A phenylalanine on the first helix of the target lies at the heart of this binding site, which extends across a cysteine-bearing loop to a sheet. The target is a NIF system FeS cluster assembly protein with a NifU N-terminal domain, from Spirochaetota, and the binder is a 67-residue minibinder. All structures and binding effects here are computed, not measured.

Target sequence: MKNAILKDHFLRPRGMGAAPDATHRAVAKSEVCNDIVRMTARIEDGILAEVRTEVYGCGYAIAGASLFNERARGMSADEAARLDPAGIAGGEGAIPGHHEHCVGLAHRAYLKIHADYREGK

Starting binder: DEEEFIDISEEEKEQMRYQKQIRRILRKVVDGDLSSDEKKKILEEAMKIIKKVGNEHFIKSILEFLD

Here is the predicted structure of the unmutated complex.
């Protein structure tokens, strides 16, 4: 694997599992490869205090979820919505062309959480 | 909206366990100061576990992370 950030996040994933005392949760499923991510998050006073992701899928989905979890924790909920792990990882080296959507799947799950948060749910 | 949160089956949990085991093995190859023979033996052990994983997409991605 030439992309060092993806390799690190695959081998040593961060934020796996379920968040304690989660306030929001969502699932994202890729219609292309059937990868599934299940995200739980605790949003307190507009801050993403905790975020965790369970991943059923390829190593790219695991690495993308790990990257999202690591970077988003402690951000405002609105700022975290702009965190695209495929964009971040792509800046560090090429993502093999068929897997950009896998790397971004956790971000898609977070966008569902963010929408609920914005609606006061 | 609430309908999108699904339960993870026992079979899916078992697949996650194998995937975690494979990642632990691969870390040994990456981090370890191992001879070529030692690396070969560890990779053969990993391949046995990979055959138990029912997810072809995951298997293909592992080969790309190893390369």
């Amino acid at each position: 694997m030439k992309n060092a950030i993806l390799k690190d996040h695959f081998l040593r994933p961060r934020g796996m599992g379920a968040a304690p005392d989660a306030t929001h949760r969502a699932v994202a499923k890729s219609e292309v490869c059937n990868d599934i991510v299940r995200m739980t998050a605790r949003i307190e006073d507009g801050i993403l205090a905790e975020v965790r992701t369970e991943v059923y899928g390829c190593g790219y989905a695991i690495a993308g979820a790990s990257l999202f979890n690591e970077r988003a924790r402690g951000m405002s909920a609105d700022e975290a919505a702009r965190l695209d792990p495929a964009g971040i990882a792509g800046g560090e080296g090429a993502i093999p062309g068929h897997h950009e959507h896998c790397v971004g799947l956790a971000h898609r799950a977070y966008l569902k959480i963010h929408a609920d948060y914005r609606e006061g749910k | 909206d609430e309908e999108e949160f699904i339960d993870i089956s026992e079979e899916e949990k078992e697949q996650m366990r194998y995937q975690k085991q494979i990642r632990r093995i691969l870390r040994k190859v990456v981090d370890g100061d191992l001879s070529s023979d030692e690396k070969k033996k560890i990779l053969e052990e990993a391949m046995k576990i990979i055959k138990k994983v029912g997810n072809e997409h995951f298997i293909k991605s592992i080969l790309e992370f190893l390369d």

Each candidate is built on and compared with the template, the best design so far. Three-letter names denote target residues unless assigned to the binder.

The first candidate changes phenylalanine 5 to leucine, glutamine 19 to asparagine and asparagine 55 to threonine. The phenylalanine rests on Arg25, Val27, Arg38 and Thr40, the glutamine grazes Val55, Gly57 and Ile62, and the asparagine has no lasting contact. With these installed, the binder is predicted to be far inferior. No reliable pose emerges, so the cause cannot be traced.

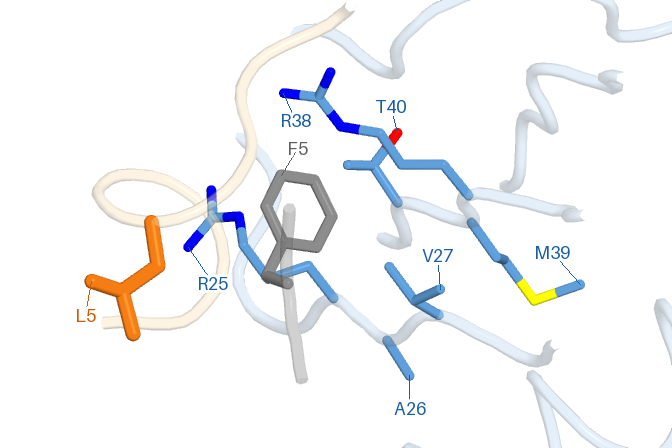
Phenylalanine 5 (gray, old) to leucine (orange, new), overlaid on the earlier pose, near target Arg25, Val27, Arg38 and Thr40 (blue). The close-ups each come from a single predicted structure, whose polar contacts are dashed; a bond that most other predictions lack is treated as absent in the text.

Glycine 32 to asparagine alters a loop position that does not engage the target. If it is made, predicted binding is essentially untouched. The asparagine also finds no partner. Binder Phe5 loses most of its packing while binder Ile8 and Met16 gain some.

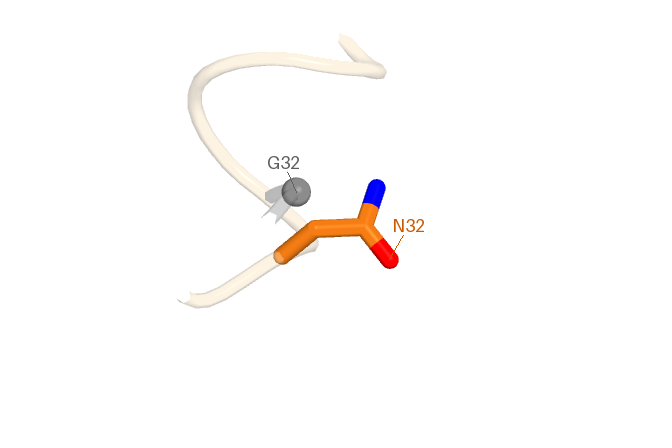
Glycine 32 to asparagine, with no target residue nearby.

Phenylalanine 5 to alanine comes with isoleucine 8 to leucine and isoleucine 62 to tyrosine. The isoleucines lie against Arg38 and Tyr56, and against Phe10, respectively. The computed effect on binding is about null. The alanine and leucine only brush the sheet, but the tyrosine keeps Phe10, adds Cys58 and Gly59, and hydrogen-bonds to the Gly57 backbone, perhaps in compensation.

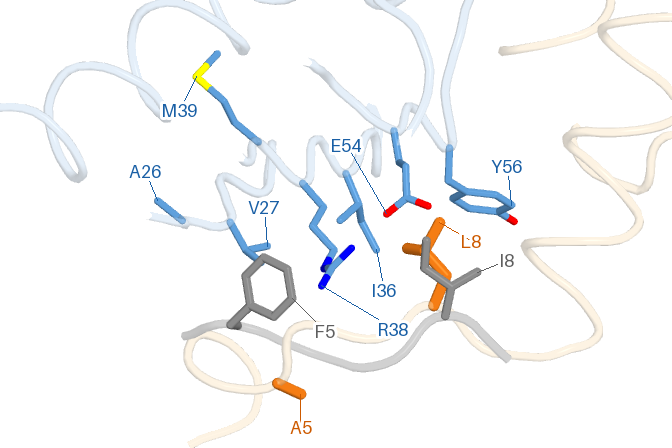
Phenylalanine 5 to alanine and isoleucine 8 to leucine, near target Val27, Ile36, Arg38 and Tyr56.

Next are aspartate 1 to asparagine, isoleucine 6 to glutamate and methionine 16 to asparagine. The aspartate is free, the isoleucine touches Val27 and Ile36, and the methionine touches Tyr56. Predicted affinity stays near parity. The first two replacements skim Arg25 and Arg38. Binder Asn16 retains Tyr56 and binder Ile8 picks up Ile36, which may limit the cost.

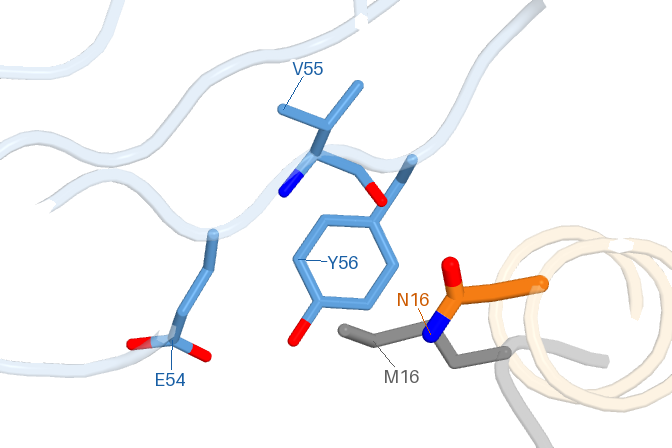
Methionine 16 to asparagine, beside target Val55 and Tyr56.

Glutamate 2 to leucine replaces a residue with no stable contact. With leucine installed, the modelled binder is roughly equivalent. The new side chain likewise has nothing to pack against.

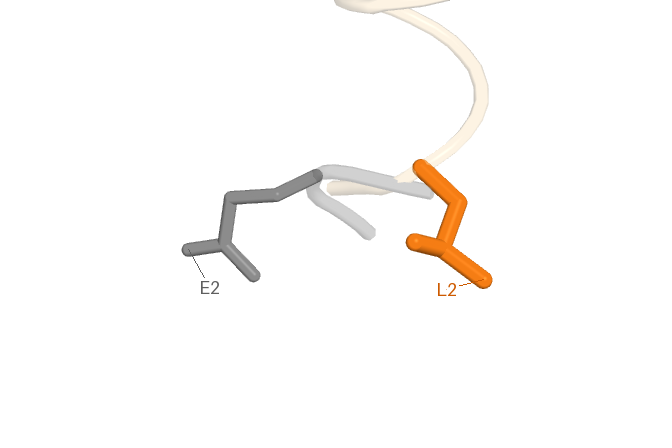
Glutamate 2 to leucine, the old binder overlaid on the new pose, with no target residue nearby.

Phenylalanine 5 to leucine returns with arginine 23 to leucine and leucine 26 to tyrosine. The original arginine touches Phe10 and Pro13, and the original leucine Phe10 and Leu11. If these are made, binding is expected to be compromised. Position 5 leaves the sheet, 23 loses Pro13 and 26 loses Phe10. Since alanine was tolerated at 5, thinner packing around Phe10 is a plausible cause.

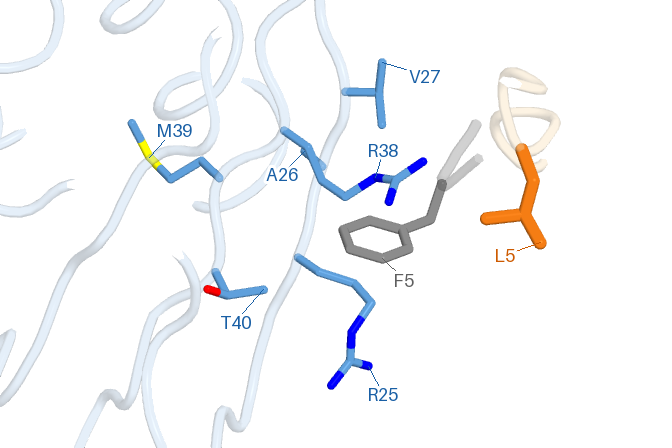
Phenylalanine 5 to leucine, near target Arg25, Val27, Arg38 and Thr40.

Aspartate 67 to proline affects the last residue, whose backbone hydrogen-bonds to that of Met1. The predicted effect is about null. The bond disappears, suggesting that this link between chain ends contributes little.

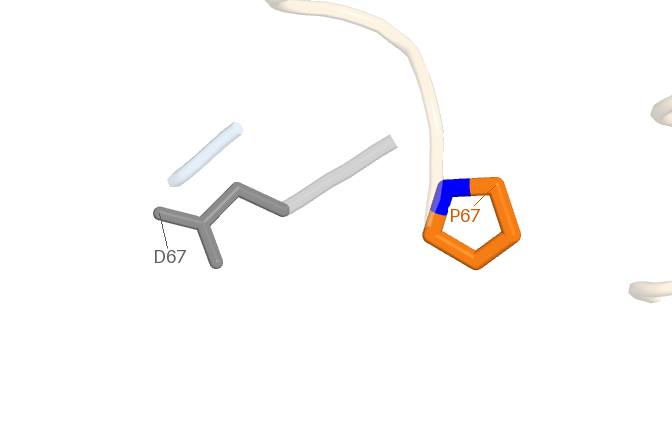
Aspartate 67 to proline, the old binder overlaid on the new pose, with no target residue nearby.

Glutamate 4 to phenylalanine accompanies glutamate 12 to glutamine and alanine 46 to valine. The glutamates graze Val27 and pack against Tyr56, respectively, and the alanine is off the interface. Predicted affinity shows a gain, and this candidate becomes the template. The phenylalanine covers Arg25, Ala26, Arg38 and Thr40, largely taking over from binder Phe5, with a backbone hydrogen bond to Arg38. The glutamine bonds to the Asn34 backbone, the valine touches no target residue, and binder Met16 extends to Val55 and Ile62. A flat ring plausibly suits the long nonpolar stems of the arginines, although no substitution is tested alone.

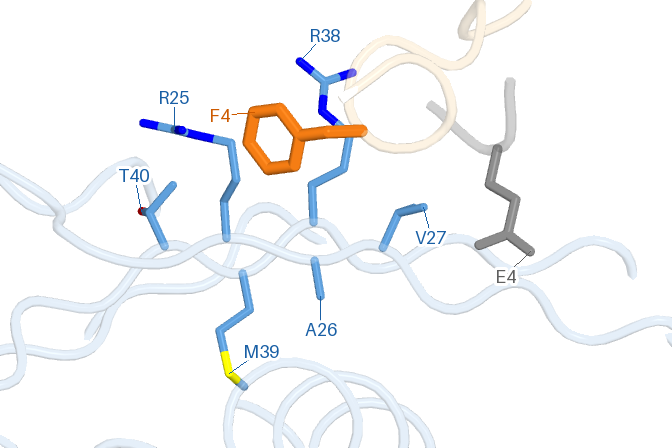
Glutamate 4 to phenylalanine, the old binder overlaid on the new pose, near target Arg25, Ala26, Arg38 and Thr40.

Glutamine 19 to tyrosine changes a residue that now meets Phe10 and Ile62 and hydrogen-bonds to the Gly57 backbone. With tyrosine installed, the binder is predicted to be superior, and the substitution is carried forward. The tyrosine keeps both packing partners and bonds to the Phe10 backbone instead. Its ring probably fills this nonpolar space better while still offering a polar tip.

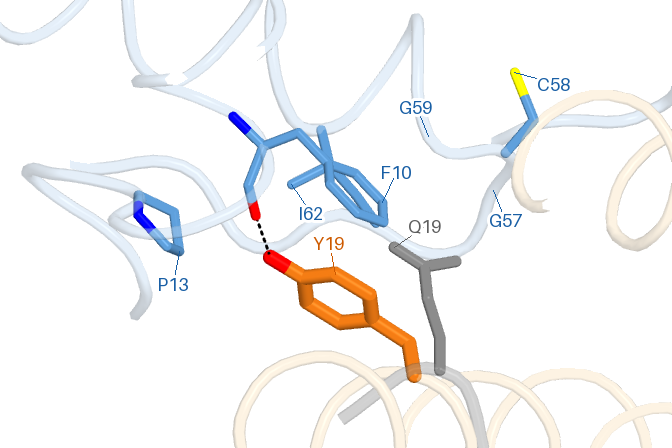
Glutamine 19 to tyrosine, among target Phe10, Pro13, Gly57 and Ile62.

Glutamine 15 to isoleucine, leucine 26 to lysine and phenylalanine 65 to tryptophan follow. The glutamine bonds to the Gly57 backbone, the leucine touches Leu11, and the phenylalanine nestles among Met1, Leu6, Lys7, Phe10, Gly59 and Tyr60. If these are made, predicted binding is severely compromised. The isoleucine makes no contact, the lysine brings a positive charge near Lys7, the tryptophan loses Lys7, and binder Tyr19 loses its bond to Phe10. Repulsion, excess bulk and lost hydrogen bonds could each contribute.

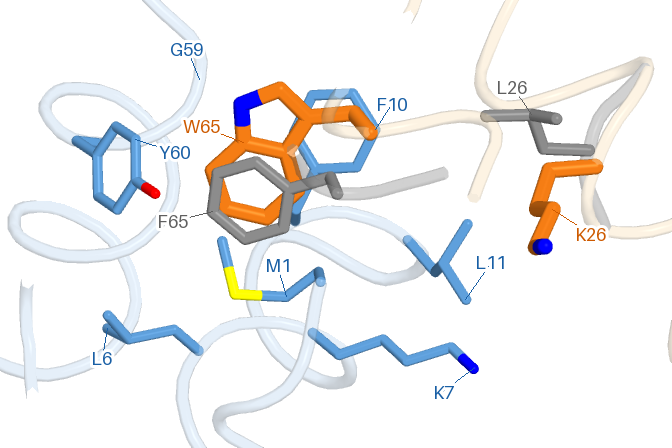
Phenylalanine 65 to tryptophan and leucine 26 to lysine, near target Leu6, Lys7, Phe10, Leu11 and Tyr60.

Another candidate combines phenylalanine 4 to tyrosine, isoleucine 6 to glutamate and phenylalanine 58 to threonine. The first two lie on the sheet, the isoleucine against Val27 and Ile36, while the third brushes Gly57 and Cys58. The computed effect is strongly unfavorable. The tyrosine keeps most of the ring's contacts, the glutamate trades packing for a salt bridge to Lys29, and the threonine is disengaged. Glutamate was tolerated earlier, so the loosened hold of binder Tyr19 and Ile62 on Phe10 may matter more.

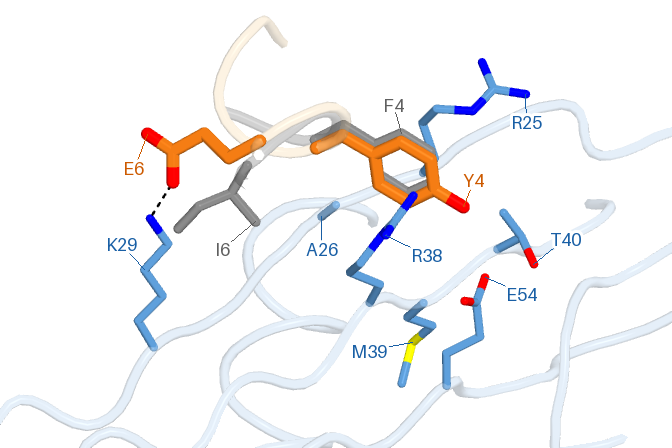
Phenylalanine 4 to tyrosine and isoleucine 6 to glutamate, near target Arg25, Lys29, Arg38 and Thr40.

Glutamate 3 to alanine joins methionine 16 to phenylalanine and arginine 27 to alanine. The glutamate pairs with Lys112, the methionine spans Val55, Tyr56 and Ile62, and the arginine lies along Leu11 and Arg12, bonding to the Leu11 backbone. Predicted affinity shows a loss. The alanines give up those interactions, the phenylalanine keeps only Tyr56, and binder Tyr19 again loses its bond to Phe10. The ring may fit less well than flexible methionine, but the effects are not separable.

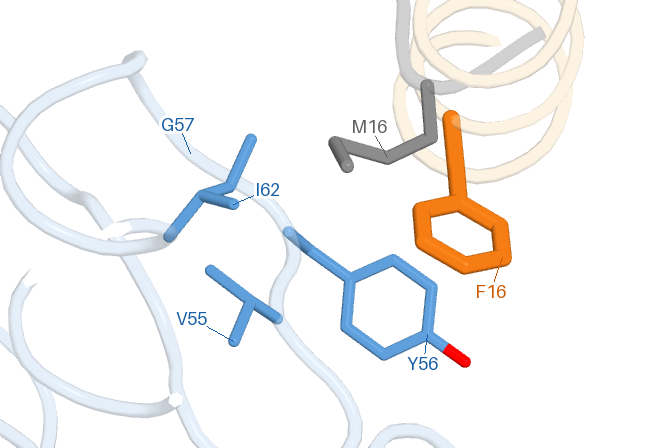
Methionine 16 to phenylalanine, near target Val55, Tyr56 and Ile62.

Lysine 13 to arginine and aspartate 33 to glycine, both at positions without steady contacts, come with glutamate 64 to aspartate. The glutamate packs against Tyr60 and hydrogen-bonds to it, His99 and the Met1 backbone. With these installed, the modelled binder is superior and becomes the template. The arginine grazes Tyr56, the glycine is free, and the aspartate retains only Tyr60. The contacts do not explain the gain.

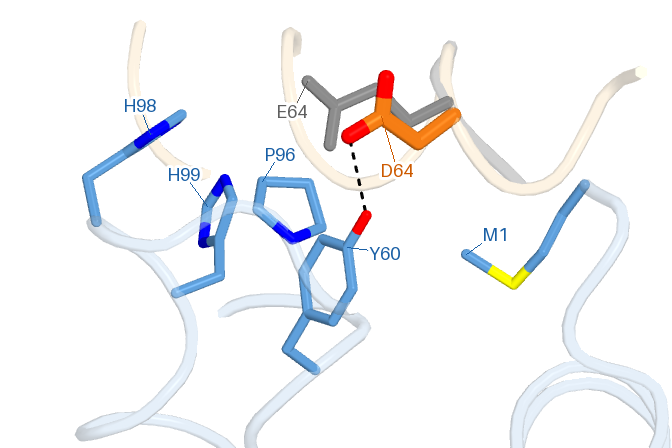
Glutamate 64 to aspartate, near target Met1, Tyr60 and His99.

Phenylalanine 4 to aspartate, methionine 16 to alanine and phenylalanine 58 to isoleucine alter residues that respectively cover the sheet, span Val55, Tyr56 and Ile62, and skim Gly57 and Cys58. If these are made, binding is expected to be badly compromised. The aspartate finds no partner despite the nearby arginines, the alanine keeps only Tyr56, and the isoleucine meets Gly57. Lost nonpolar packing is the likely reason.

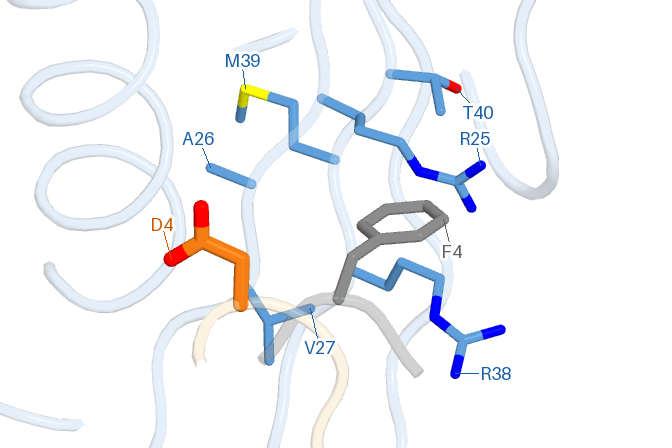
Phenylalanine 4 to aspartate, near target Arg25, Arg38 and Thr40.

Phenylalanine 5 to isoleucine and isoleucine 8 to alanine are also tried with methionine 16 to alanine. The phenylalanine is now unengaged, whereas the isoleucine touches Ile36 and Tyr56. The predicted effect is strongly unfavorable. Position 5 grazes Arg38, both alanines touch only Tyr56, and binder Ile6 leaves Ile36. A new salt bridge from binder Asp7 to Arg38 apparently cannot replace this packing.

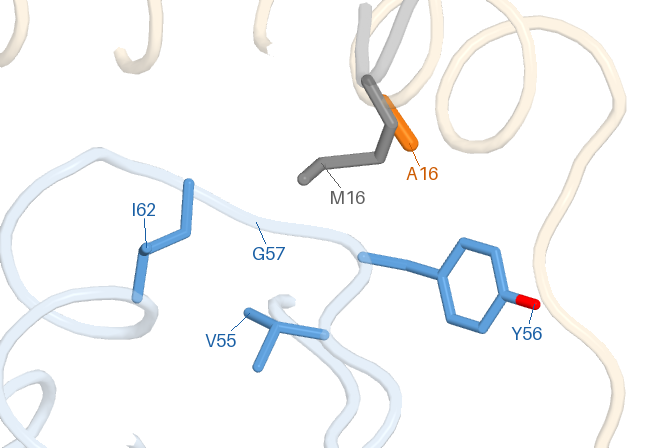
Methionine 16 to alanine, near target Val55, Tyr56 and Ile62.

Methionine 16 to alanine is next combined with lysine 60 to serine and aspartate 67 to asparagine. The lysine has no lasting contact, and the aspartate makes the backbone link to Met1. Predicted affinity shows a large loss. That link persists and the serine skims His98 and His99, but the alanine scarcely reaches Val55 and Tyr56, and binder Tyr19 loses its bond to Phe10. The methionine may help seat that tyrosine.

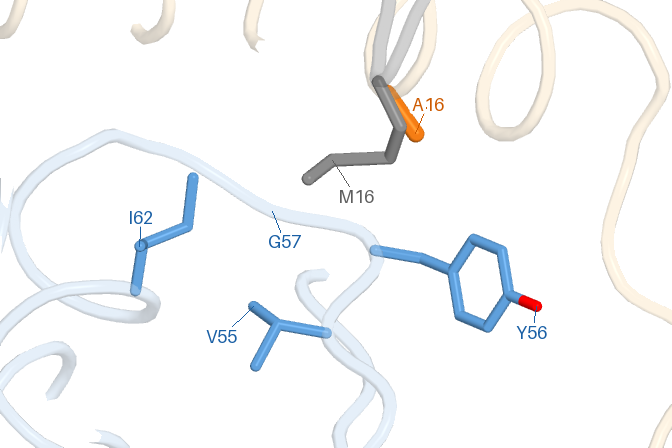
Methionine 16 to alanine, with target Val55, Tyr56, Gly57 and Ile62.

Aspartate 67 to asparagine is then made alone, at the same link to Met1. With it installed, the binder is predicted to be about equivalent. The bond survives, as it needs only the backbone. The preceding loss therefore points to position 16 or 60, more probably 16, since every candidate with alanine there fares far worse.

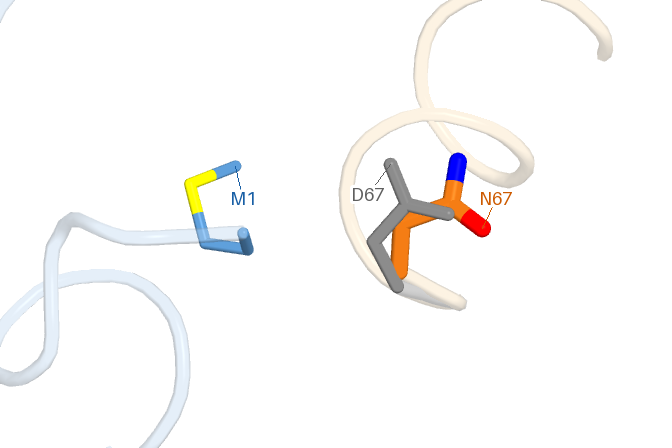
Aspartate 67 to asparagine, beside target Met1.

The best design carries binder Phe4, Gln12, Arg13, Tyr19, Gly33, Val46 and Asp64. It has a confidently modelled interface and is predicted to bind far better than the start.

Final binder: DEEFFIDISEEQREQMRYYKQIRRILRKVVDGGLSSDEKKKILEEVMKIIKKVGNEHFIKSILDFLD

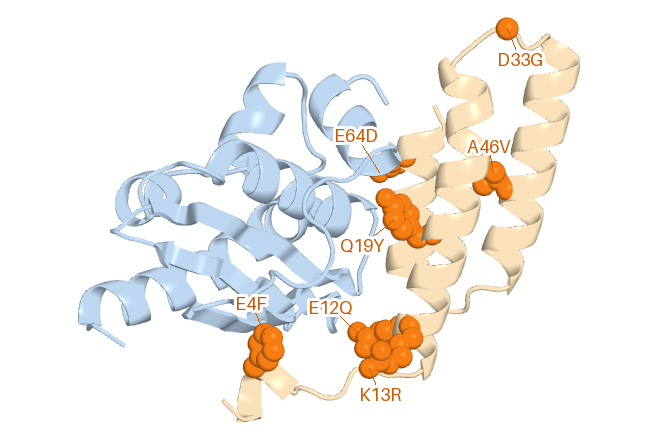
The final complex, with the target pale blue, the binder pale orange and substituted side chains as orange spheres.

The predictions favor a binder that surrounds Phe10 and covers the neighboring sheet. Tyrosine at binder position 19, packing against Phe10 and Ile62 and bonding to the Phe10 backbone, is the only gain isolated to one substitution. Evidence from combined substitutions supports phenylalanine at 4 over Arg25 and Arg38, isoleucine at 8 on Ile36 and Tyr56, and methionine at 16 across Val55, Tyr56 and Ile62. It also favors keeping binder Leu26 and Arg27 along Leu11, and binder Phe65 between Phe10 and Tyr60. Binder positions 2, 32 and 67 tolerate the changes tried. The predictions argue against shrinking the side chains at 8 and 16 to alanine, placing a positive charge near Lys7, and exchanging nonpolar packing at 4 for a charge.